How do you grip a surface where long, positively charged side chains surround small hydrophobic patches? The target here, a bacterial winged helix-turn-helix transcriptional regulator, presents such a site, spread over helices, strands and loops. A binder has to accommodate both kinds of chemistry on one face.

The target sequence: MLDEQEINRLAETFKVLGDPTRIKILSALATEELCVCDLAAALELSVSAVSHQLRVLKGARLVKYRREGKNIFYSLDDEHVISLFRLALEHVRHN

The starting design, a 65-residue helical minibinder: SLEEFKADVRRAVVDAKSEDEAYFKILDVLLDWNDEGLVSDEDFNYYRSEANDVVEEVMKERANQ

Computed backbone of the complex, before any changes:
Amino acid sequence: MLDEQEINRLAETFKVLGDPTRIKILSALATEELCVCDLAAALELSVSAVSHQLRVLKGARLVKYRREGKNIFYSLDDEHVISLFRLALEHVRHN
Amino acid sequence: SLEEFKADVRRAVVDAKSEDEAYFKILDVLLDWNDEGLVSDEDFNYYRSEANDVVEEVMKERANQ
Repeated sequence: MLDEQEINRLAETFKVLGDPTRIKILSALATEELCVCDLAAALELSVSAVSHQLRVLKGARLVKYRREGKNIFYSLDDEHVISLFRLALEHVRHN
Repeated sequence: SLEEFKADVRRAVVDAKSEDEAYFKILDVLLDWNDEGLVSDEDFNYYRSEANDVVEEVMKERANQ
């Protein structure tokens, strides 16, 4: 039985994942570490729009970032996030 | 204005415990200003660059104290 804190965190994680733009960002980050500008170019969105989505993803612990000089690079928070994404995709693709 | 933005950035980072924390805090300031319509999408990267410079200034000032 999950405790109440775990239930709430899991529910929030799925709410955050329930957005097509955030899925696109996670998909791009599943293959490599990217900065905001690269994500914006790849998704054909403004830097501000991508930055807002990354703030939501960071708050949900789905992405992490590191600084290299004045540049911030994003990646998936850990391998569990990668696995979650891949399992969900497998489910969607299966009949 | 840019000067008001830079003042907000300085206030946000004055208590940062590390340079990395400071750089992360300015993202919140920038996003809040963008939400309020005070920084356009067109100006977003320019203001981000200016905010980075403010962090650099603050960190240098703290190192000299």

All structures and outcomes here are computed, with effects judged by comparing predicted interfaces, and nothing is measured.

In the starting model, the binder's second and third helices face the site. Their acidic residues pair with target R55, R67 and K70, while binder L31 and F44 rest on the target helix carrying S51. Each variant is made from the parent sequence, meaning the best design so far, and its mutations carry forward only if it scores above that parent.

The first variant is E19D + D20Q + D41T + N52W. On binder helix 2, E19 and D20 form salt bridges with target R67. On helix 3, D41 hydrogen-bonds to target S48 and N52 lies against target K70. The variant scores below the parent sequence, and its placement on the target is uncertain. Shortening one acid and neutralizing its neighbor may loosen the hold on R67.

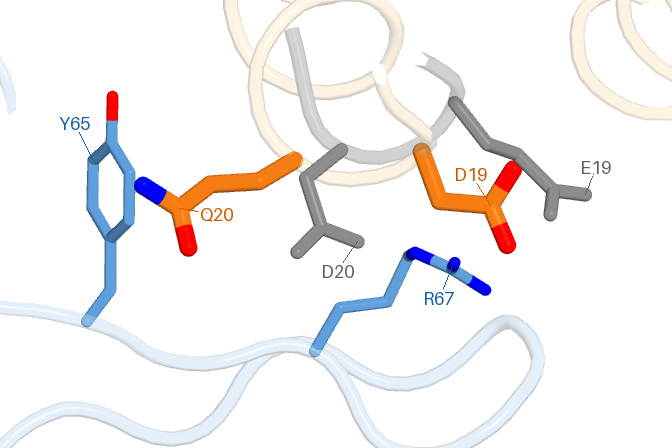
Binder D20Q and E19D overlaid on the earlier pose near target Y65 and R67, with old side chains gray, new ones orange and target residues blue. Here and below, any dashes link polar atoms that lie close in one sampled model; the text follows the consensus of the predictions, so the two can differ.

Next comes V13A + F24M + L27H + N52M. Binder F24, L27 and N52 touch target Y65, I72 and K70 respectively, while V13 on helix 1 has no lasting contact. This scores above the parent sequence and replaces it. M24 reaches target K58 and I72 as well as Y65, H27 only grazes I72, M52 stays against K70, and A13 remains out of contact. Flexible methionine may fit this patch well, but the four mutations share the credit.

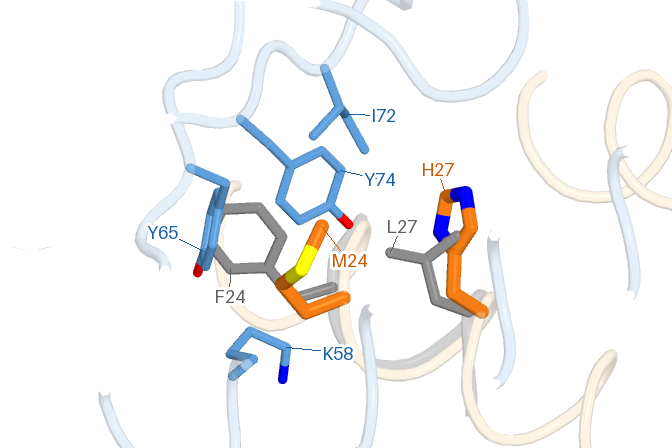
Binder F24M and L27H beside target K58, Y65, I72 and Y74.

M24F + F44I + N45Y changes that new methionine and two helix 3 residues: F44, which covers target V47, S48 and S51, and N45, which touches V47. The result is far below the parent sequence, with no reliable docking. Branched isoleucine may be a poor substitute for the broad ring at 44.

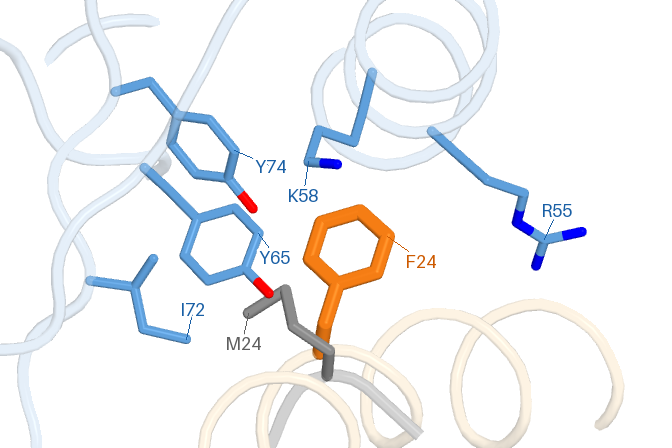
Binder M24F among target R55, K58, Y65, I72 and Y74.

In E19Q + L31I + F44T, the residues replaced are an acid paired with target R67, the leucine nestled against target S51, H52 and R55, and the ring over target V47. It scores far below the parent sequence and finds no clear position. Lost charge and altered hydrophobic shape are both plausible causes.

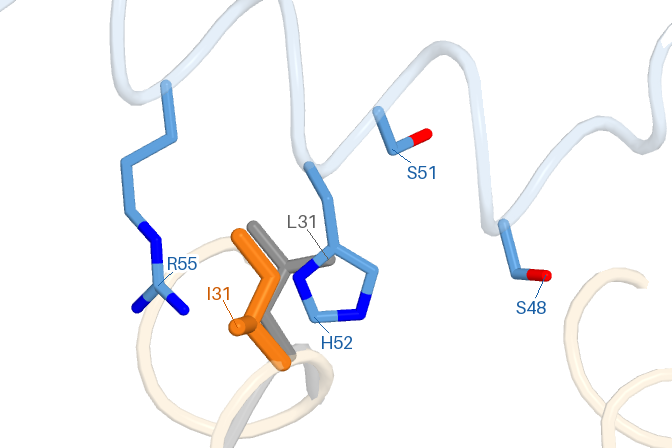
Binder L31I overlaid on the earlier pose, with target S48, S51, H52 and R55.

E19P + D53I + E56A removes three binder acids, the first paired with target R67 and the others with target K70. The score lands far below the parent's. No dependable complex emerges, perhaps because none of the replacements can form a salt bridge.

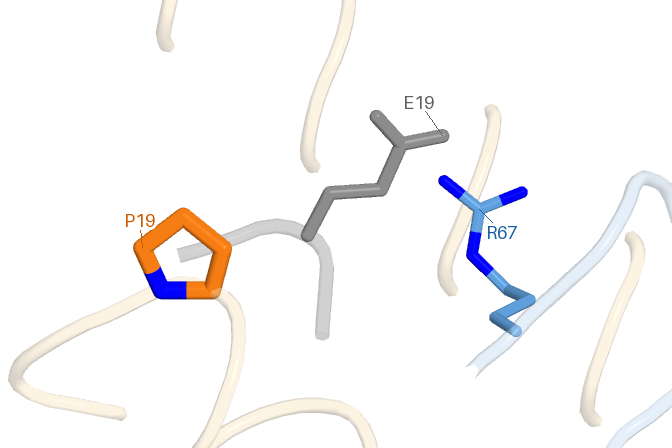
Binder E19P next to target R67.

D20L + Y23L + D41S + E56D alters the acid and ring that meet target R67, along with the partners of target S48 and K70. This variant scores below the parent sequence, and its contacts are unresolved. Leucines offer arginine neither a charge nor an aromatic face, which may contribute.

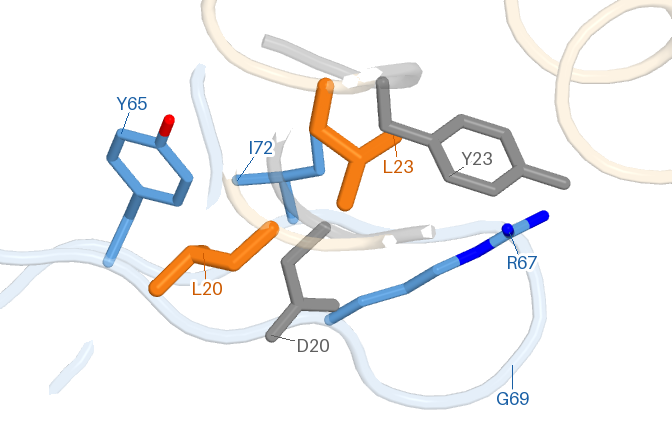
Binder Y23L and D20L near target Y65, R67, G69 and I72.

With D28Y + L31Q + M52E, the changes fall on a salt bridge to target R55, the leucine beside it, and the methionine against target K70. It comes in far below the parent sequence, without a trustworthy pose. Disturbing both charge pairing and packing around R55 could be responsible.

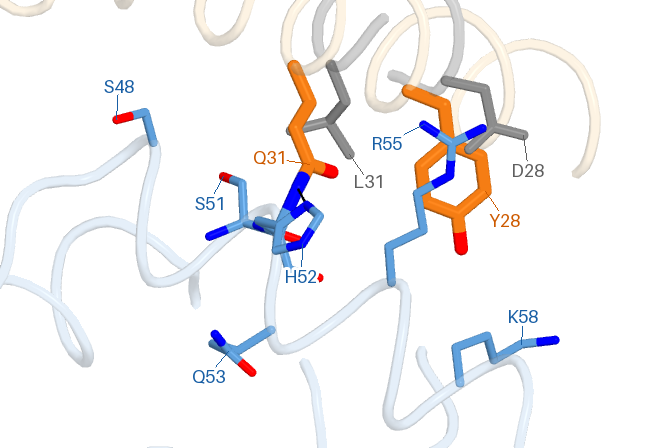
Binder L31Q and D28Y facing target S51, H52, R55 and K58.

D20K + L31S + R48M + M52Q replaces partners of target R67, H52 and K70, plus binder R48, which has no persistent target contact. Again the score is far below the parent's and the docking is uncertain. Lysine might repel R67, and serine would fill little of leucine's space.

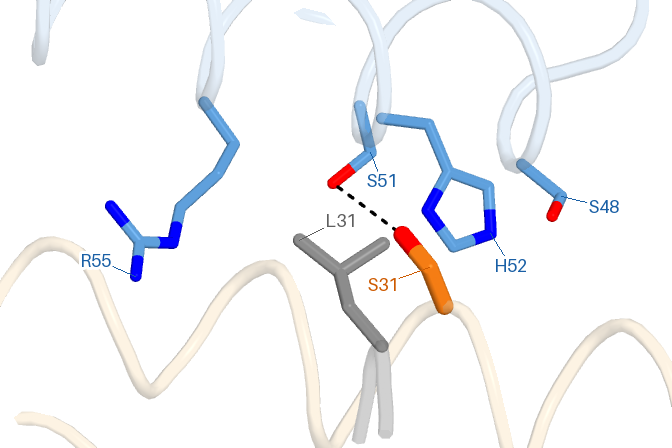
Binder L31S opposite target S48, S51, H52 and R55.

L31R + R48E + E56G revisits the leucine against target R55 and the noncontacting binder arginine, and removes an acid paired with target K70. It scores below the parent sequence. The model cannot place it with confidence, possibly because a new positive charge would sit beside R55 while glycine destabilizes helix 3.

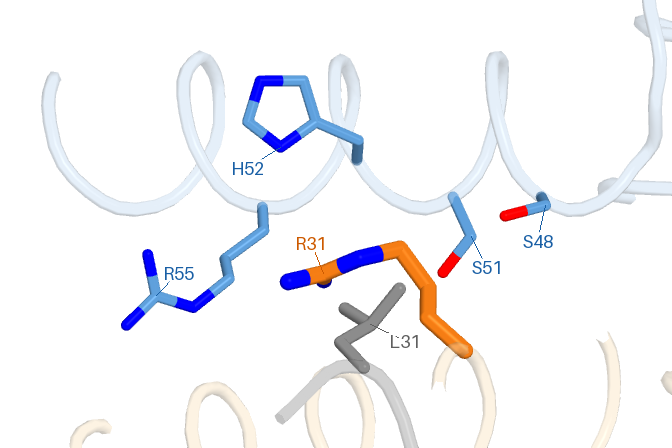
Binder L31R with target S48, S51, H52 and R55.

In Y23D + L31D + D35E + M52Y, the outgoing Y23 leans on target R67, L31 and D35 meet target R55, and M52 touches target K70. The variant falls far below the parent sequence, with no settled arrangement. Even on a positive surface, burying aspartate where leucine sat is probably costly.

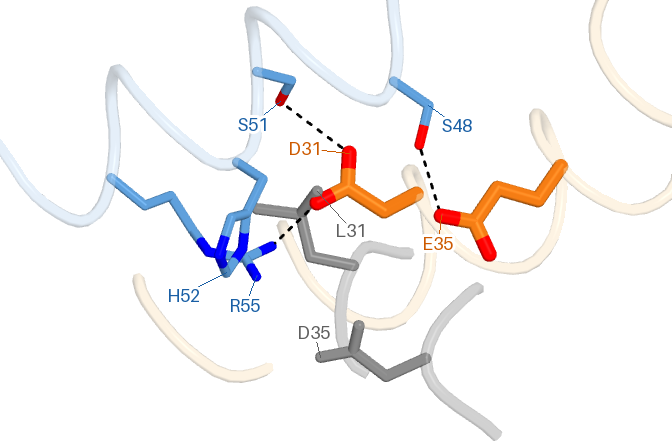
Binder L31D and D35E near target S48, S51, H52 and R55.

M24S + F44L + R48I shrinks the side chains lying on target Y65 and V47, and replaces the binder's noncontacting R48. This too scores far below the parent sequence. Its pose is unclear, but reduced coverage of both hydrophobic patches is a reasonable guess at the cause.

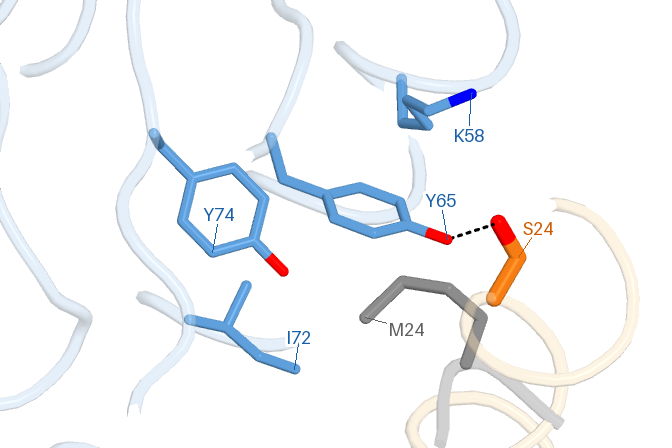
Binder M24S beside target K58, Y65, I72 and Y74.

E19Y + N34H + R48Y + D53E changes acids paired with target R67 and K70, an asparagine hydrogen-bonded to target H52, and binder R48 again. Its score sits far below the parent's, and no convincing interface appears. The larger residues at 19, 34 and 53 may fail to reproduce the original polar geometry.

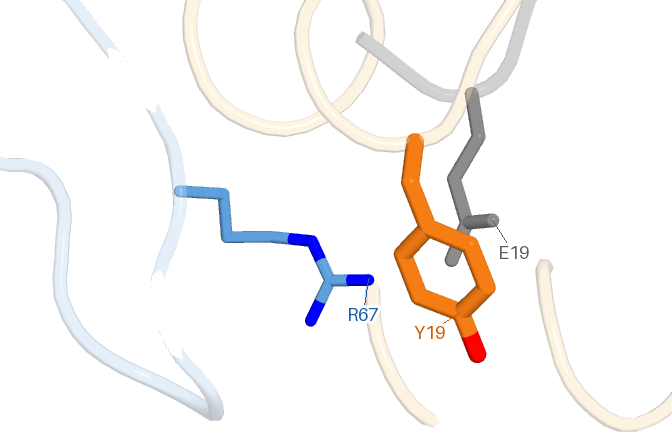
Binder E19Y alongside target R67.

N45D + R48W + M52N stays within binder helix 3, where N45 touches target V47, M52 touches target K70, and R48 lies between them. It scores far below the parent sequence, leaving the binding mode undefined. A charge next to V47, or tryptophan's bulk, could be at fault.

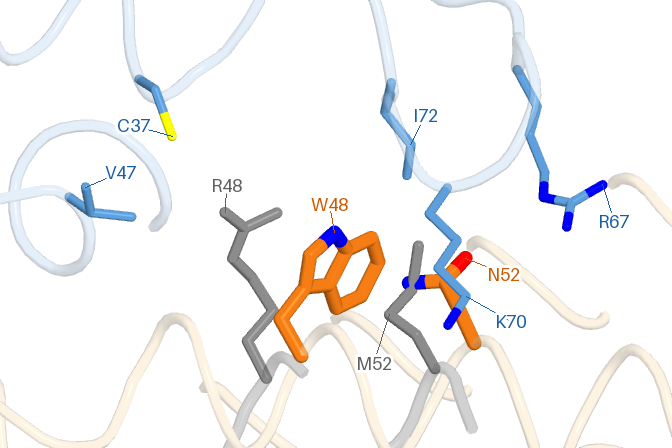
Binder M52N and R48W near target C37, V47, R67, K70 and I72.

M24F + H27L + L31F + N34R restores two starting residues near target I72 and changes two that contact target H52. The outcome is far below the parent sequence, with no credible placement. Since F24 and L27 dock in the starting design, crowding by the larger residues at 31 and 34 seems the likelier problem.

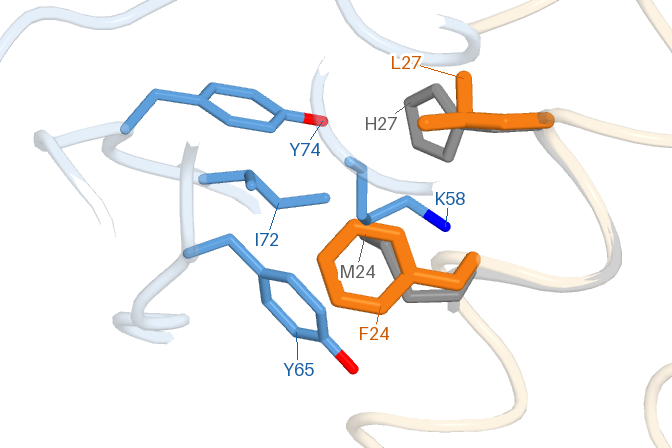
Binder M24F and H27L overlaid on the earlier pose, with target K58, Y65, I72 and Y74.

In I26A + N45M + E50Q, only binder N45 has a steady target contact, with V47. The variant scores far above the parent sequence and takes its place. M45 spans target C37 and V47, while A26 and Q50 stay off the interface. Elsewhere, binder Y23 gains packing against target K70, and D35 against target H52. Methionine suits the nonpolar patch, but the other mutations may help by adjusting how the helices sit.

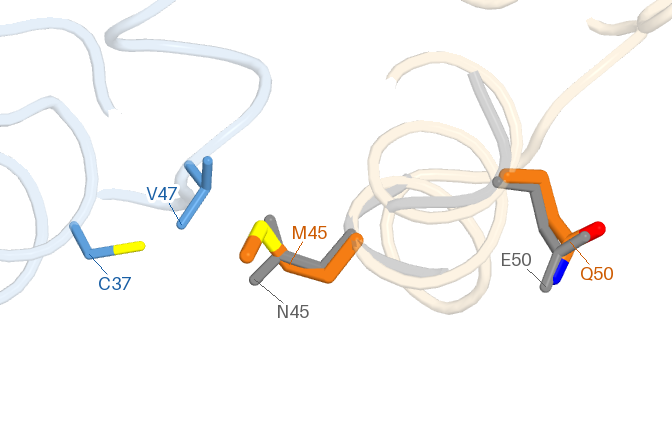
Binder N45M and E50Q with target C37 and V47.

M24F + M45N + M52N returns three methionines to their starting identities, at the contacts with target Y65, V47 and K70. It scores about level with the parent sequence, which is retained. The pose shifts: F24 lies against target Y65, R66, R67 and I72, N45 just brushes target C37, and N52 still meets K70. Binder H27 gains contacts with target Y65 and Y74, including a hydrogen bond to Y74. Meanwhile, D28 loses its bridge to target R55, and L31 leaves target H52 and R55. The gains may offset the losses, so the methionines do not appear indispensable.

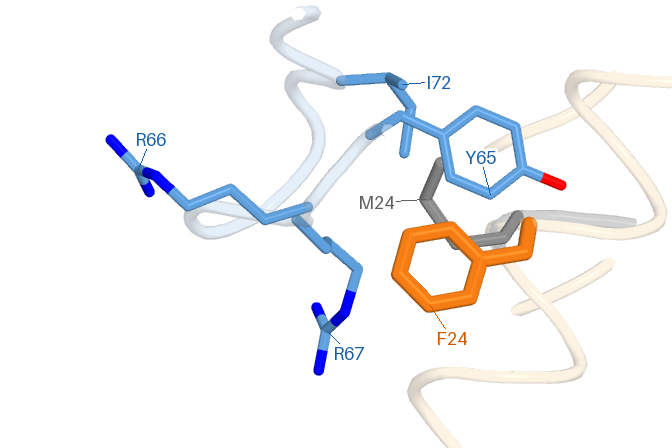
Binder M24F near target Y65, R66, R67 and I72, with the old binder overlaid on the new pose.

E19S + Y23F + V55A changes an acid paired with target R67, the ring against target R67 and K70, and a helix 3 valine with no regular target contact. It scores below the parent sequence. F23 keeps both contacts and A55 makes none, while S19 offers R67 a hydrogen bond in place of a salt bridge. The lost charge is the most visible explanation, though it is not tested alone.

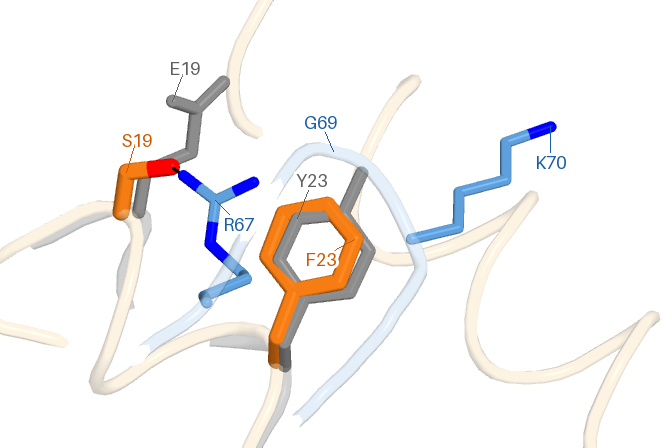
Binder Y23F and E19S beside target R67, G69 and K70.

The best design overall carries V13A + F24M + I26A + L27H + N45M + E50Q + N52M. It scores far above the start and has a confidently predicted interface.

Its sequence: SLEEFKADVRRAAVDAKSEDEAYMKAHDVLLDWNDEGLVSDEDFMYYRSQAMDVVEEVMKERANQ

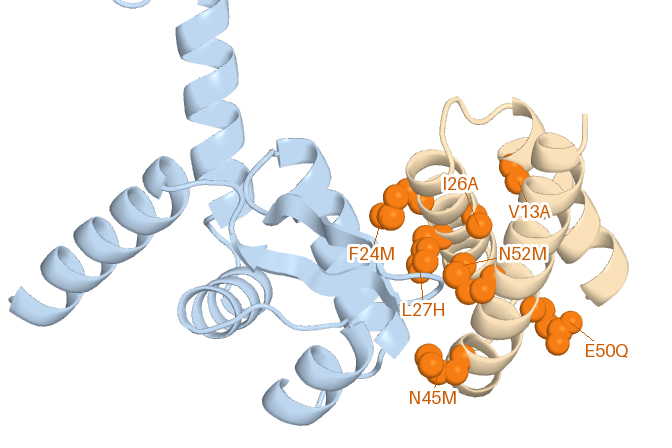
The whole final complex, with the target pale blue, the binder pale orange and side chains that differ from the start as orange spheres.

For this target, the predictions favor hydrophobic packing bordered by well-placed acids. Binder E19 and D20 pair with target R67, D28 and D32 with target R55, and D53 and E56 with target K70. Binder N34 and D41 add hydrogen bonds to target H52 and S48, and an aromatic ring at 23 lies against R67 and K70.

Leucine at binder position 31 and phenylalanine at 44 are favored against the target helix. Every variant replacing either scores lower, although always alongside other mutations. Methionines at 24, 45 and 52 cover the areas around target Y65, V47 and K70, but a shifted pose does about as well without them when A13, A26, H27 and Q50 are present.

The predictions argue against stripping away the acids, or putting polar, charged or differently shaped residues at 31 and 44. Variants replacing binder R48 also consistently score lower, which its contacts do not explain, so keeping it is the cautious choice.